Researcher: Which surface of the target does this binder cover?

Modeller: It covers a strand edge and the neighbouring helices and loops of Methanocaldococcus jannaschii thioredoxin, where hydrophobic side chains lie among acidic ones. All structures and binding outcomes here are computed, not measured.

Researcher: The target sequence is: MVRVMVVIRIFGTGCPKCNQTYENVKKAVEELGIDAEIVKVTDVNEIAEWVFVTPGVAFDDVIVFEGKIPSVEEIKEELKSYLEGK

The starting nanobody is: EVQLVESGGGLVQPGGSLRLSCAASGFAISINDMAWYRQAPGKGRELVAGIFSSGSTMYADSVKGRFTISRDNAKNTLYLQMNSLRPEDTAVYYCAAQVRVPGHPTWRFMYWGQGTLVTVSS

The two are predicted to dock like this:
Amino acid sequence: MVRVMVVIRIFGTGCPKCNQTYENVKKAVEELGIDAEIVKVTDVNEIAEWVFVTPGVAFDDVIVFEGKIPSVEEIKEELKSYLEGK
Amino acid sequence: EVQLVESGGGLVQPGGSLRLSCAASGFAISINDMAWYRQAPGKGRELVAGIFSSGSTMYADSVKGRFTISRDNAKNTLYLQMNSLRPEDTAVYYCAAQVRVPGHPTWRFMYWGQGTLVTVSS
């Protein structure tokens, strides 16, 4: 039984900015209390198919952030908007 | 409907030149980020060159100084000028667009063309 409300992909090869983005996403999901699958995408060729610049964040197939470390509050706001528009 | 249609690929000798074109429809290239990717046989797809809506460009290190990305906003067409071609440039070249989602200024979908084959051989 699939219970996730969204799959969140974080694109980056493990640089400090990418790791911080991952932590901010984890905190945003926890604070919203939503069922999310959080996936790190670290393969350079796979990353390139999604974003031009890392770090990147996608909700399902929608690219939401690219080339910045989004704050926990920014992530929460975009998640709420995405899930409401679903 | 978003569509990206590449053309201009072909067989060329090392040192030669080709110009690729990508005709876009269903969105304006001037306000979206565009790119060329390539995929060599047995390899993953890699970013070759990008042009942001601002007009700023970026290039893979392997093509800097040899390839030039450009666009004609009036024709809604993206270009890749490829000079000093080498056998390792052999690949299917794809046009790609990160197209903005209406009502959400930071949200984008990635769209791909079908690709055009470039073969560089002696």

How do they meet?

Modeller: Numbering is sequential along each chain, rather than by an antibody scheme. The binder's CDR3 loop runs along target residues Asp61 to Glu66, while CDR1 and CDR2 meet target Phe52. Framework residues Tyr37, Arg45 and Trp112 cover target Ala48 and Glu49.

Researcher: The first design changes CDR3 with Val101Pro, Trp107Arg, Phe109Ala and Met110Val. What do the old residues touch, and what happens?

Modeller: Trp107 lies against target Val62, Val64, Ser81 and Tyr82 and hydrogen-bonds to Glu78. Phe109 rests on target Asp61 and Val62, Met110 only grazes the surface, and Val101 has no lasting contact. The result is a large predicted loss, with no reliable binding arrangement. Removing both aromatic rings plausibly strips away important packing.

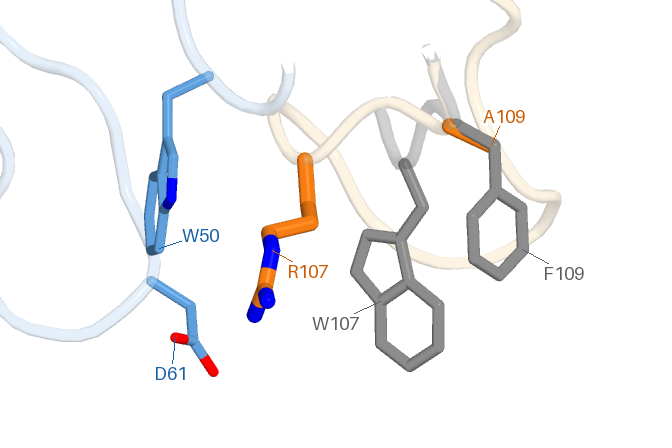
Trp107Arg and Phe109Ala with target Trp50 and Asp61, the old binder overlaid on the new pose (old side chains gray, new orange, target blue). Dashes in these pictures mark polar contacts in a single prediction; a bond that most other predictions lack is treated as absent in the text.

Researcher: What about Gln98Phe in CDR3? The glutamine touches target Phe52 and Ile63 and hydrogen-bonds to Glu66 and the Trp50 backbone.

Modeller: It is predicted to weaken binding. The ring keeps the packing but cannot form those hydrogen bonds, and binder Asp33 ends up near the like-charged target Glu66. Both may cost something in this setting.

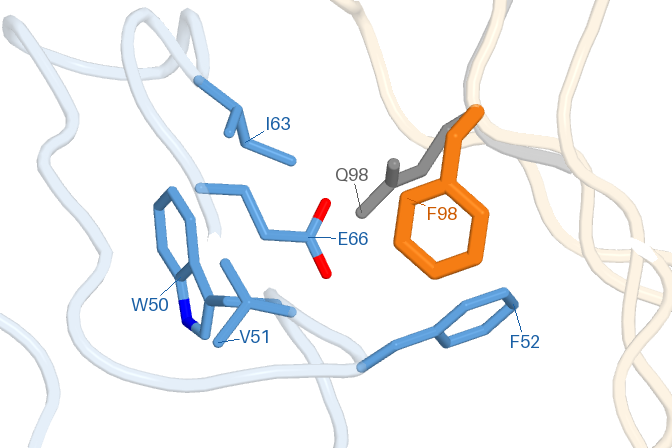
Gln98Phe with target Trp50, Phe52, Ile63 and Glu66.

Researcher: And Thr106His, Trp107Arg and Met110Pro? Thr106 brushes target Ile63, Val64 and Glu78, beside the tryptophan's patch.

Modeller: The predicted loss is large, and the binder's placement becomes uncertain. Arginine may suit the target's valines poorly, and proline may distort CDR3.

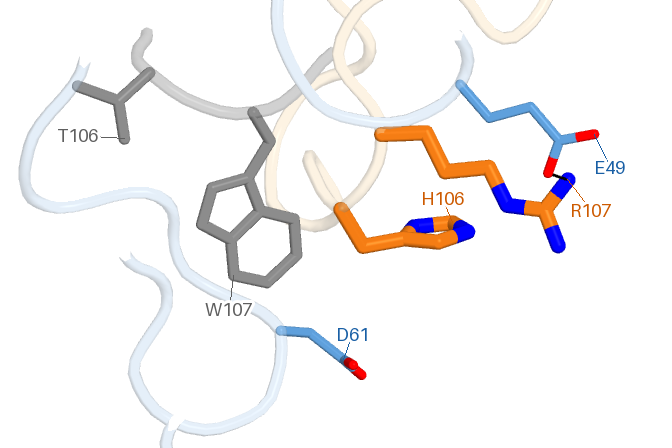
Trp107Arg and Thr106His, overlaid on the new pose, with target Glu49 and Asp61.

Researcher: Suppose Ala28Thr in CDR1 joins Thr106His, Phe109Arg and Met110Glu. Of the old residues, only Phe109 makes firm contact, with target Asp61 and Val62.

Modeller: Binding is predicted to weaken sharply, leaving no dependable contacts to read. Glutamate at 110 might be repelled by target Glu49, which the methionine grazes, but no change is isolated.

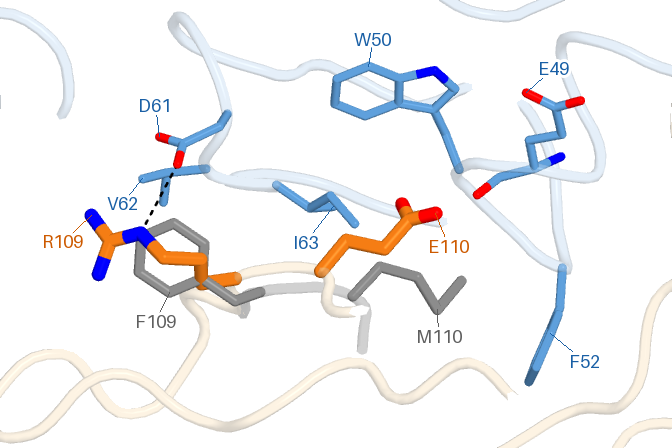
Met110Glu and Phe109Arg with target Glu49, Trp50, Asp61 and Val62.

Researcher: How about Met34Phe, Phe52Trp, Trp107Tyr and Phe109Arg? Binder Phe52, in CDR2, presses on the target's own Phe52, which Met34 skims. Both CDR3 rings touch target Val62.

Modeller: That gives a predicted loss. Trp52 shifts to target Val53, and Arg109 forms a salt bridge with target Asp61. Tyr107 keeps much of the packing but hydrogen-bonds to the target's Tyr82 backbone instead of Glu78. The smaller ring may fill that patch less well.

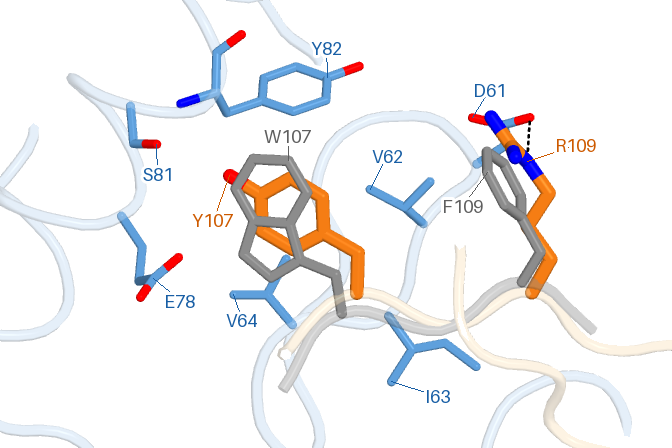
Trp107Tyr and Phe109Arg with target Asp61, Val62, Glu78 and Tyr82.

Researcher: What does Gln98Trp do, replacing the glutamine that links target Trp50 and Glu66?

Modeller: Weaker binding is predicted. Tryptophan keeps the backbone hydrogen bond and lies against target Trp50 and Phe52, but loses Glu66 and Ile63. Binder Trp112 also leaves target Glu49, suggesting that the bulk disturbs its surroundings.

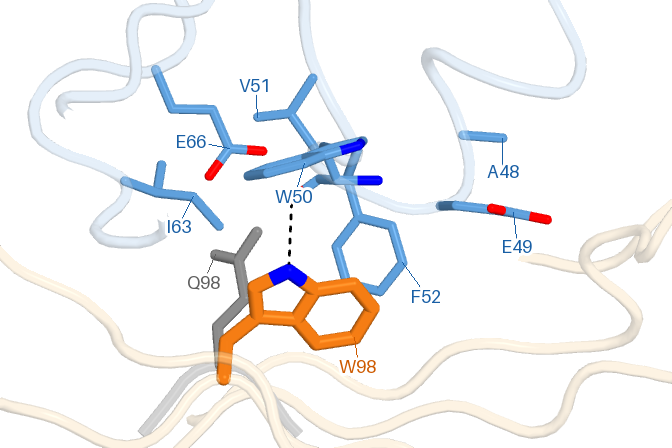
Gln98Trp with target Trp50, Phe52, Ile63 and Glu66.

Researcher: And Met110Ile? The methionine lightly touches target Glu49, Trp50, Phe52 and Ile63.

Modeller: It is probably a predicted loss. Isoleucine settles against target Trp50, and binder Arg108 gains packing with target Glu66, so the contacts do not explain it.

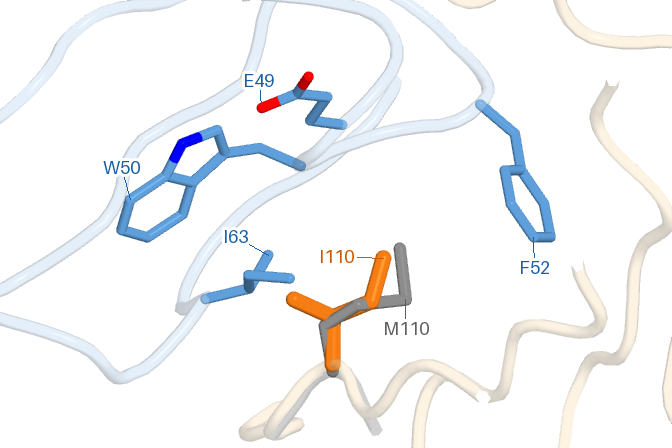
Met110Ile with target Glu49, Trp50, Phe52 and Ile63.

Researcher: Take Asp33Gln, Met34Val, Met58Tyr and Trp107Ile. Asp33 rests on target Phe52, both methionines graze it, and Trp107 spans the target's valines and Tyr82.

Modeller: A large predicted loss follows, without a trustworthy pose. Isoleucine is hydrophobic but lacks tryptophan's broad face and hydrogen-bond donor, which may contribute.

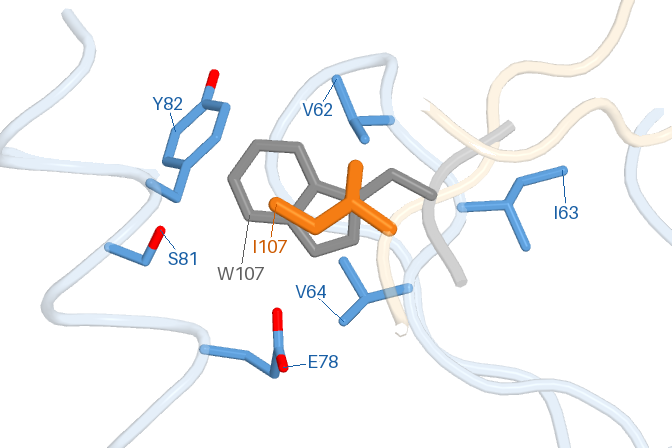
Trp107Ile with target Val62, Val64, Glu78 and Tyr82.

Researcher: What of Gln98Phe, Thr106Asn and Trp107Arg? Gln98 and Trp107 hydrogen-bond to target Glu66 and Glu78 respectively, while Thr106 makes little contact.

Modeller: They are predicted to weaken binding greatly, and no clear arrangement emerges. Losing the tryptophan's packing is again a likely factor.

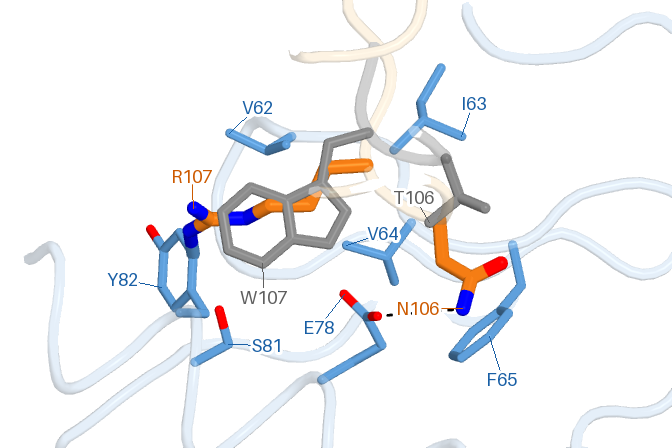
Trp107Arg and Thr106Asn with target Val62, Val64, Glu78 and Tyr82.

Researcher: Another design has Asp33Val, His104Gln, Trp107Leu and Arg108Trp. Beside Trp107, Arg108 pairs its backbone with that of target Ile63 and its charge with Glu66. His104 skims target Ser81.

Modeller: Here the predicted loss is large, with the docking unresolved. Giving up both the salt bridge and the ring at 107 could loosen CDR3's hold.

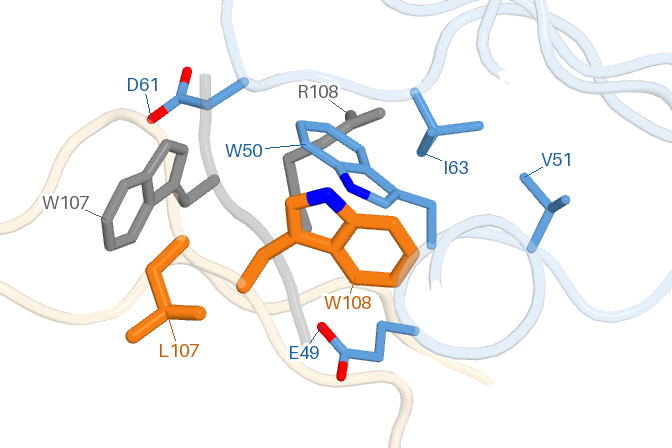
Arg108Trp and Trp107Leu, overlaid on the new pose, with target Glu49, Trp50 and Ile63.

Researcher: And Asp33Met, Phe52Met, Met58Leu and His104Thr? The first three positions gather around target Phe52, and His104 sits by target Ser81.

Modeller: Binding is predicted to weaken greatly, with no reliable pose even though Trp107 remains. Reshaping so much around the target's ring may spoil the fit.

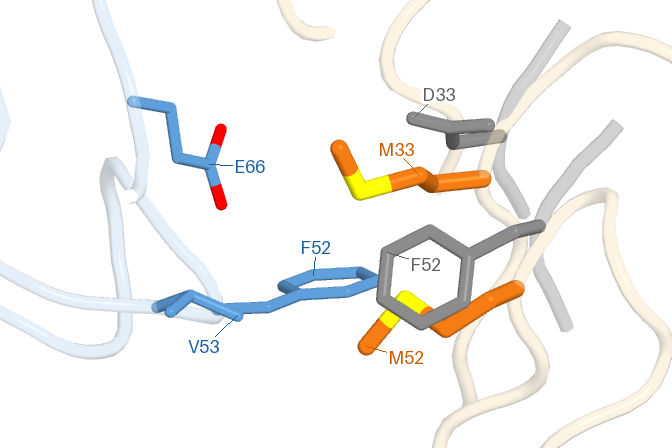
Asp33Met and Phe52Met with target Phe52, Val53 and Glu66.

Researcher: What about Phe109Arg alone, where the ring lies on target Asp61 and Val62?

Modeller: It brings a predicted gain and replaces the start as the best design so far. Arginine keeps the contact with target Val62 and adds a salt bridge to Asp61, while binder Arg45 gains one to target Glu49. A long, positive side chain seems to suit this acidic spot, so the earlier losses that include it likely arise from the accompanying changes.

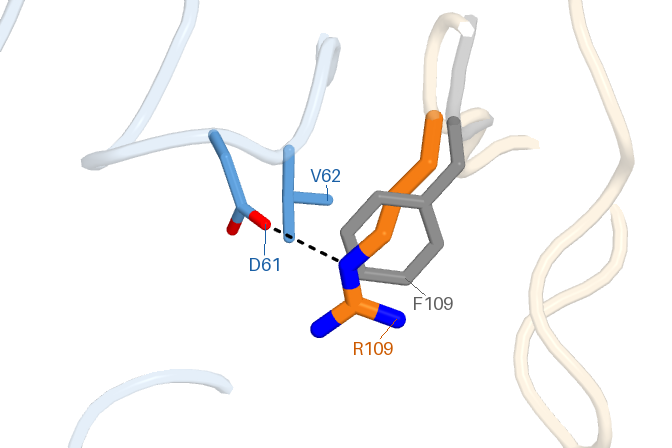
Phe109Arg with target Asp61 and Val62.

Researcher: On that background, consider Phe52Asp, Gln98His, Trp107Leu and Met110Val. The old residues contact target Phe52, Glu66 and the valine patch, with Met110 at the margin.

Modeller: The outcome is a large predicted loss and an uncertain placement. Putting a charge beside target Phe52 while shrinking residue 107 may undermine both hydrophobic areas.

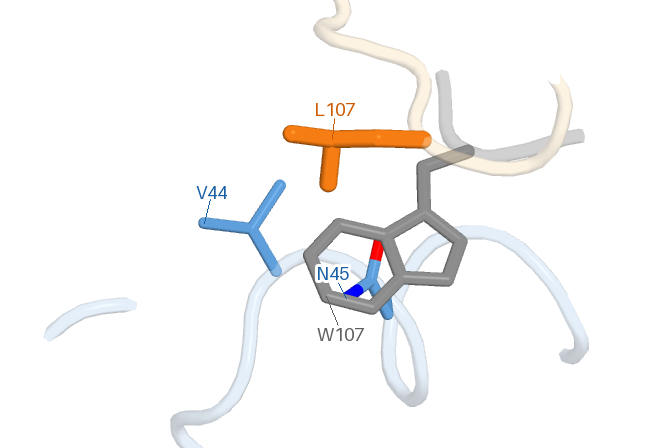
Trp107Leu, overlaid on the new pose, with target Val44 and Asn45.

Researcher: How do Phe52Glu, Met58Val, His104Asn and Arg108Ile fare? Binder Phe52 and, faintly, Met58 touch target Phe52. His104 grazes target Ser81, and Arg108 lies along target Ile63.

Modeller: They are predicted to weaken binding markedly. Ile108 keeps the backbone hydrogen bond, but binder positions 52 and 58 disengage, Asp33 loses its packing against target Phe52, and binder Tyr37 loses target Ala48. Glutamate is probably a poor partner for the target's ring.

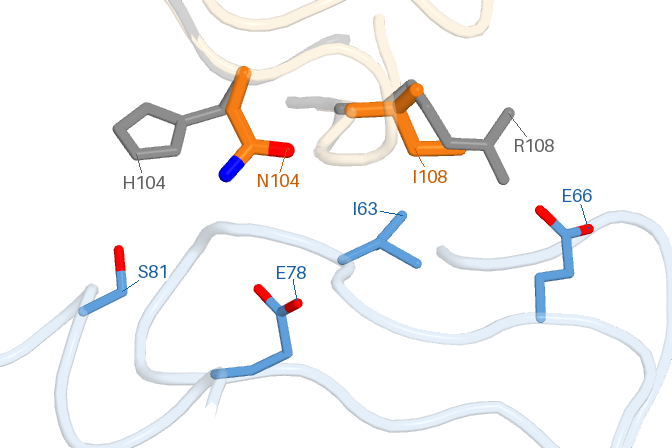
Arg108Ile and His104Asn with target Ile63, Glu66, Glu78 and Ser81.

Researcher: What about Ala28Thr, Phe52Leu and His104Phe? Ala28 has no stable contact, binder Phe52 meets target Phe52, and His104 brushes target Ser81.

Modeller: This combination is predicted to strengthen binding and becomes the best design so far. Leu52 still rests against target Phe52, while Thr28 stays out of contact and Phe104 remains peripheral. Leucine may fit the ring better, but the similar contacts leave the cause open.

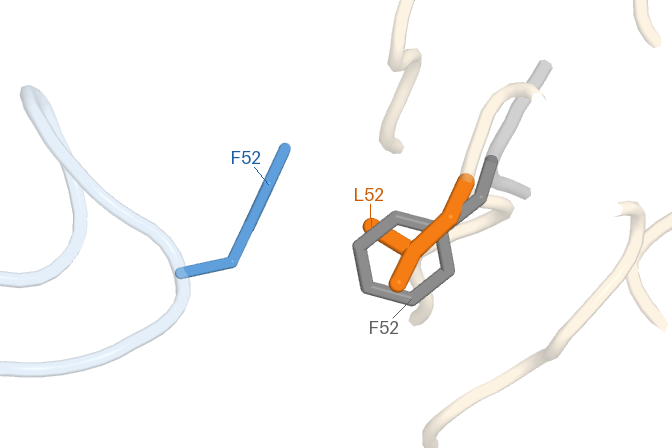
Binder Phe52Leu with target Phe52.

Researcher: From there, take Gln98Phe, Thr106Asn, Arg109Lys and Met110Val. Gln98 hydrogen-bonds to target Trp50 and Glu66, Arg109 pairs with target Asp61, and the other two touch only lightly.

Modeller: A predicted gain makes this the best design so far. Phe98 lies against target Glu49, Trp50, Phe52 and Ile63. Lys109 preserves the salt bridge, and binder Arg108 regains its bridge to target Glu66. Since Gln98Phe alone gives a predicted loss in the starting design, context seems to matter. Perhaps the smaller Val110 makes room for the ring.

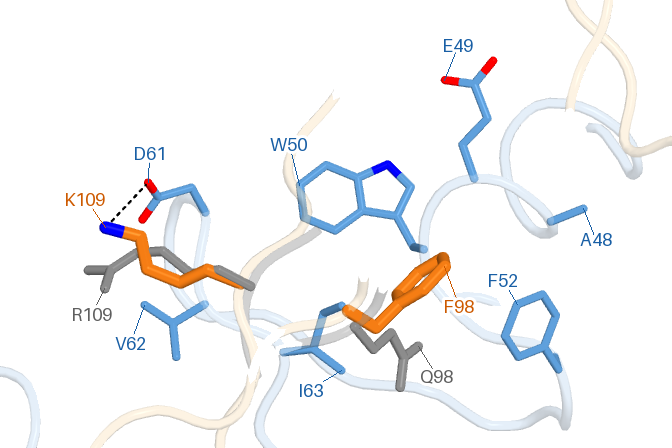
Gln98Phe and Arg109Lys with target Glu49, Trp50, Phe52, Asp61 and Ile63.

Researcher: And adding Asp33Ile, Trp107His, Arg108Tyr and Val110Asn? Trp107 and Arg108 hold the target strand from Val62 to Glu66, while Asp33 and Val110 now only skim the surface.

Modeller: That produces a large predicted loss, with no convincing pose. Histidine offers less hydrophobic surface and tyrosine cannot form a salt bridge, so both may contribute.

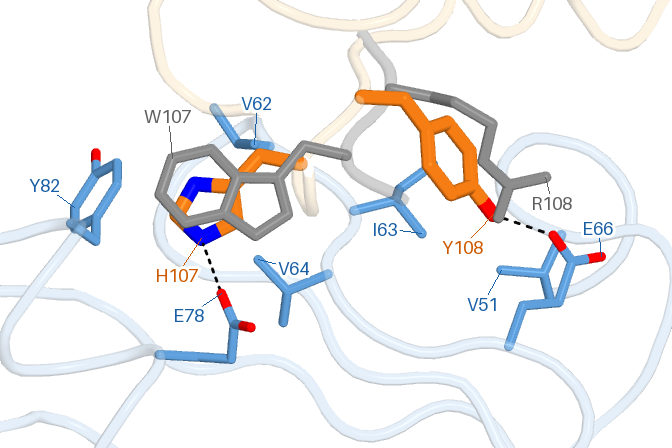
Trp107His and Arg108Tyr with target Val62, Val64, Glu66 and Tyr82.

Researcher: What happens with Trp107Thr, Arg108Phe and Lys109Leu, whose old side chains reach target Glu78, Glu66 and Asp61 respectively?

Modeller: Much weaker binding is predicted, and the binder cannot be placed with confidence. This stretch loses its tryptophan and its positive charges together, probably leaving it mismatched to the target.

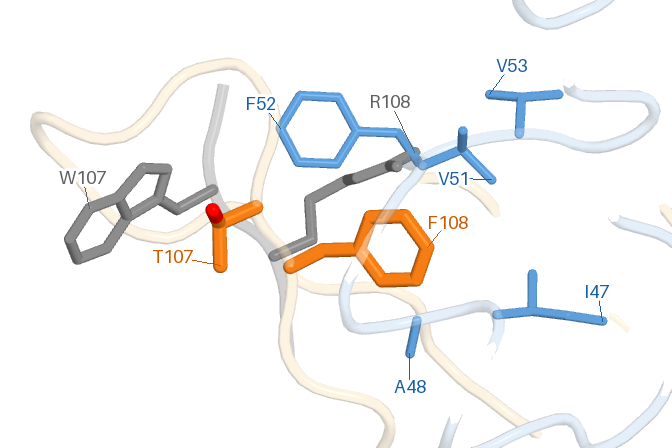
Arg108Phe and Trp107Thr with target Ile47, Ala48, Phe52 and Val53.

Researcher: Which design is best overall?

Modeller: The one carrying Ala28Thr, Phe52Leu, Gln98Phe, His104Phe, Thr106Asn, Phe109Lys and Met110Val, a large predicted gain over the start. Its sequence is: EVQLVESGGGLVQPGGSLRLSCAASGFTISINDMAWYRQAPGKGRELVAGILSSGSTMYADSVKGRFTISRDNAKNTLYLQMNSLRPEDTAVYYCAAFVRVPGFPNWRKVYWGQGTLVTVSS

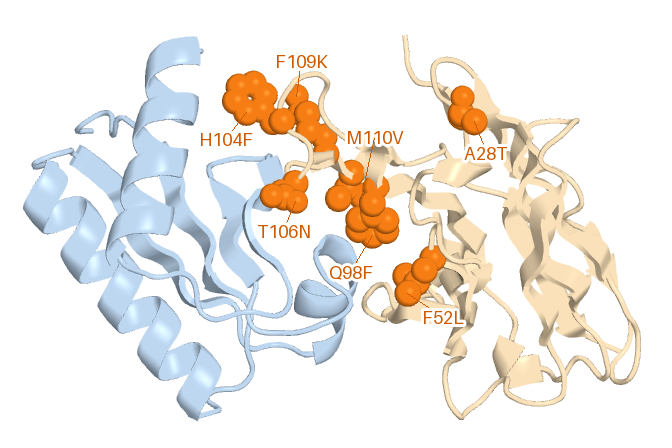
The final complex, target pale blue and binder pale orange, with side chains that differ from the start as orange spheres.

Researcher: So what does this target want from a binder?

Modeller: The predictions favor tryptophan at binder position 107, covering target Val62, Val64, Ser81 and Tyr82 and hydrogen-bonding to Glu78. Beside it, they favor Arg108, pairing with the target's Ile63 backbone and Glu66, and arginine or lysine at 109 for target Asp61.

Around target Phe52 they favor a hydrophobic cradle, here binder Ala35, Leu47, Leu52, Met58 and Phe98, although that last ring appears to depend on its neighbours. Framework Tyr37, Arg45 and Trp112 complete the interface at target Ala48 and Glu49.

They argue against replacing binder Trp107 or Arg108, or placing acidic residues at 52 or 110. Every such design shows a predicted loss, though each carries other changes too.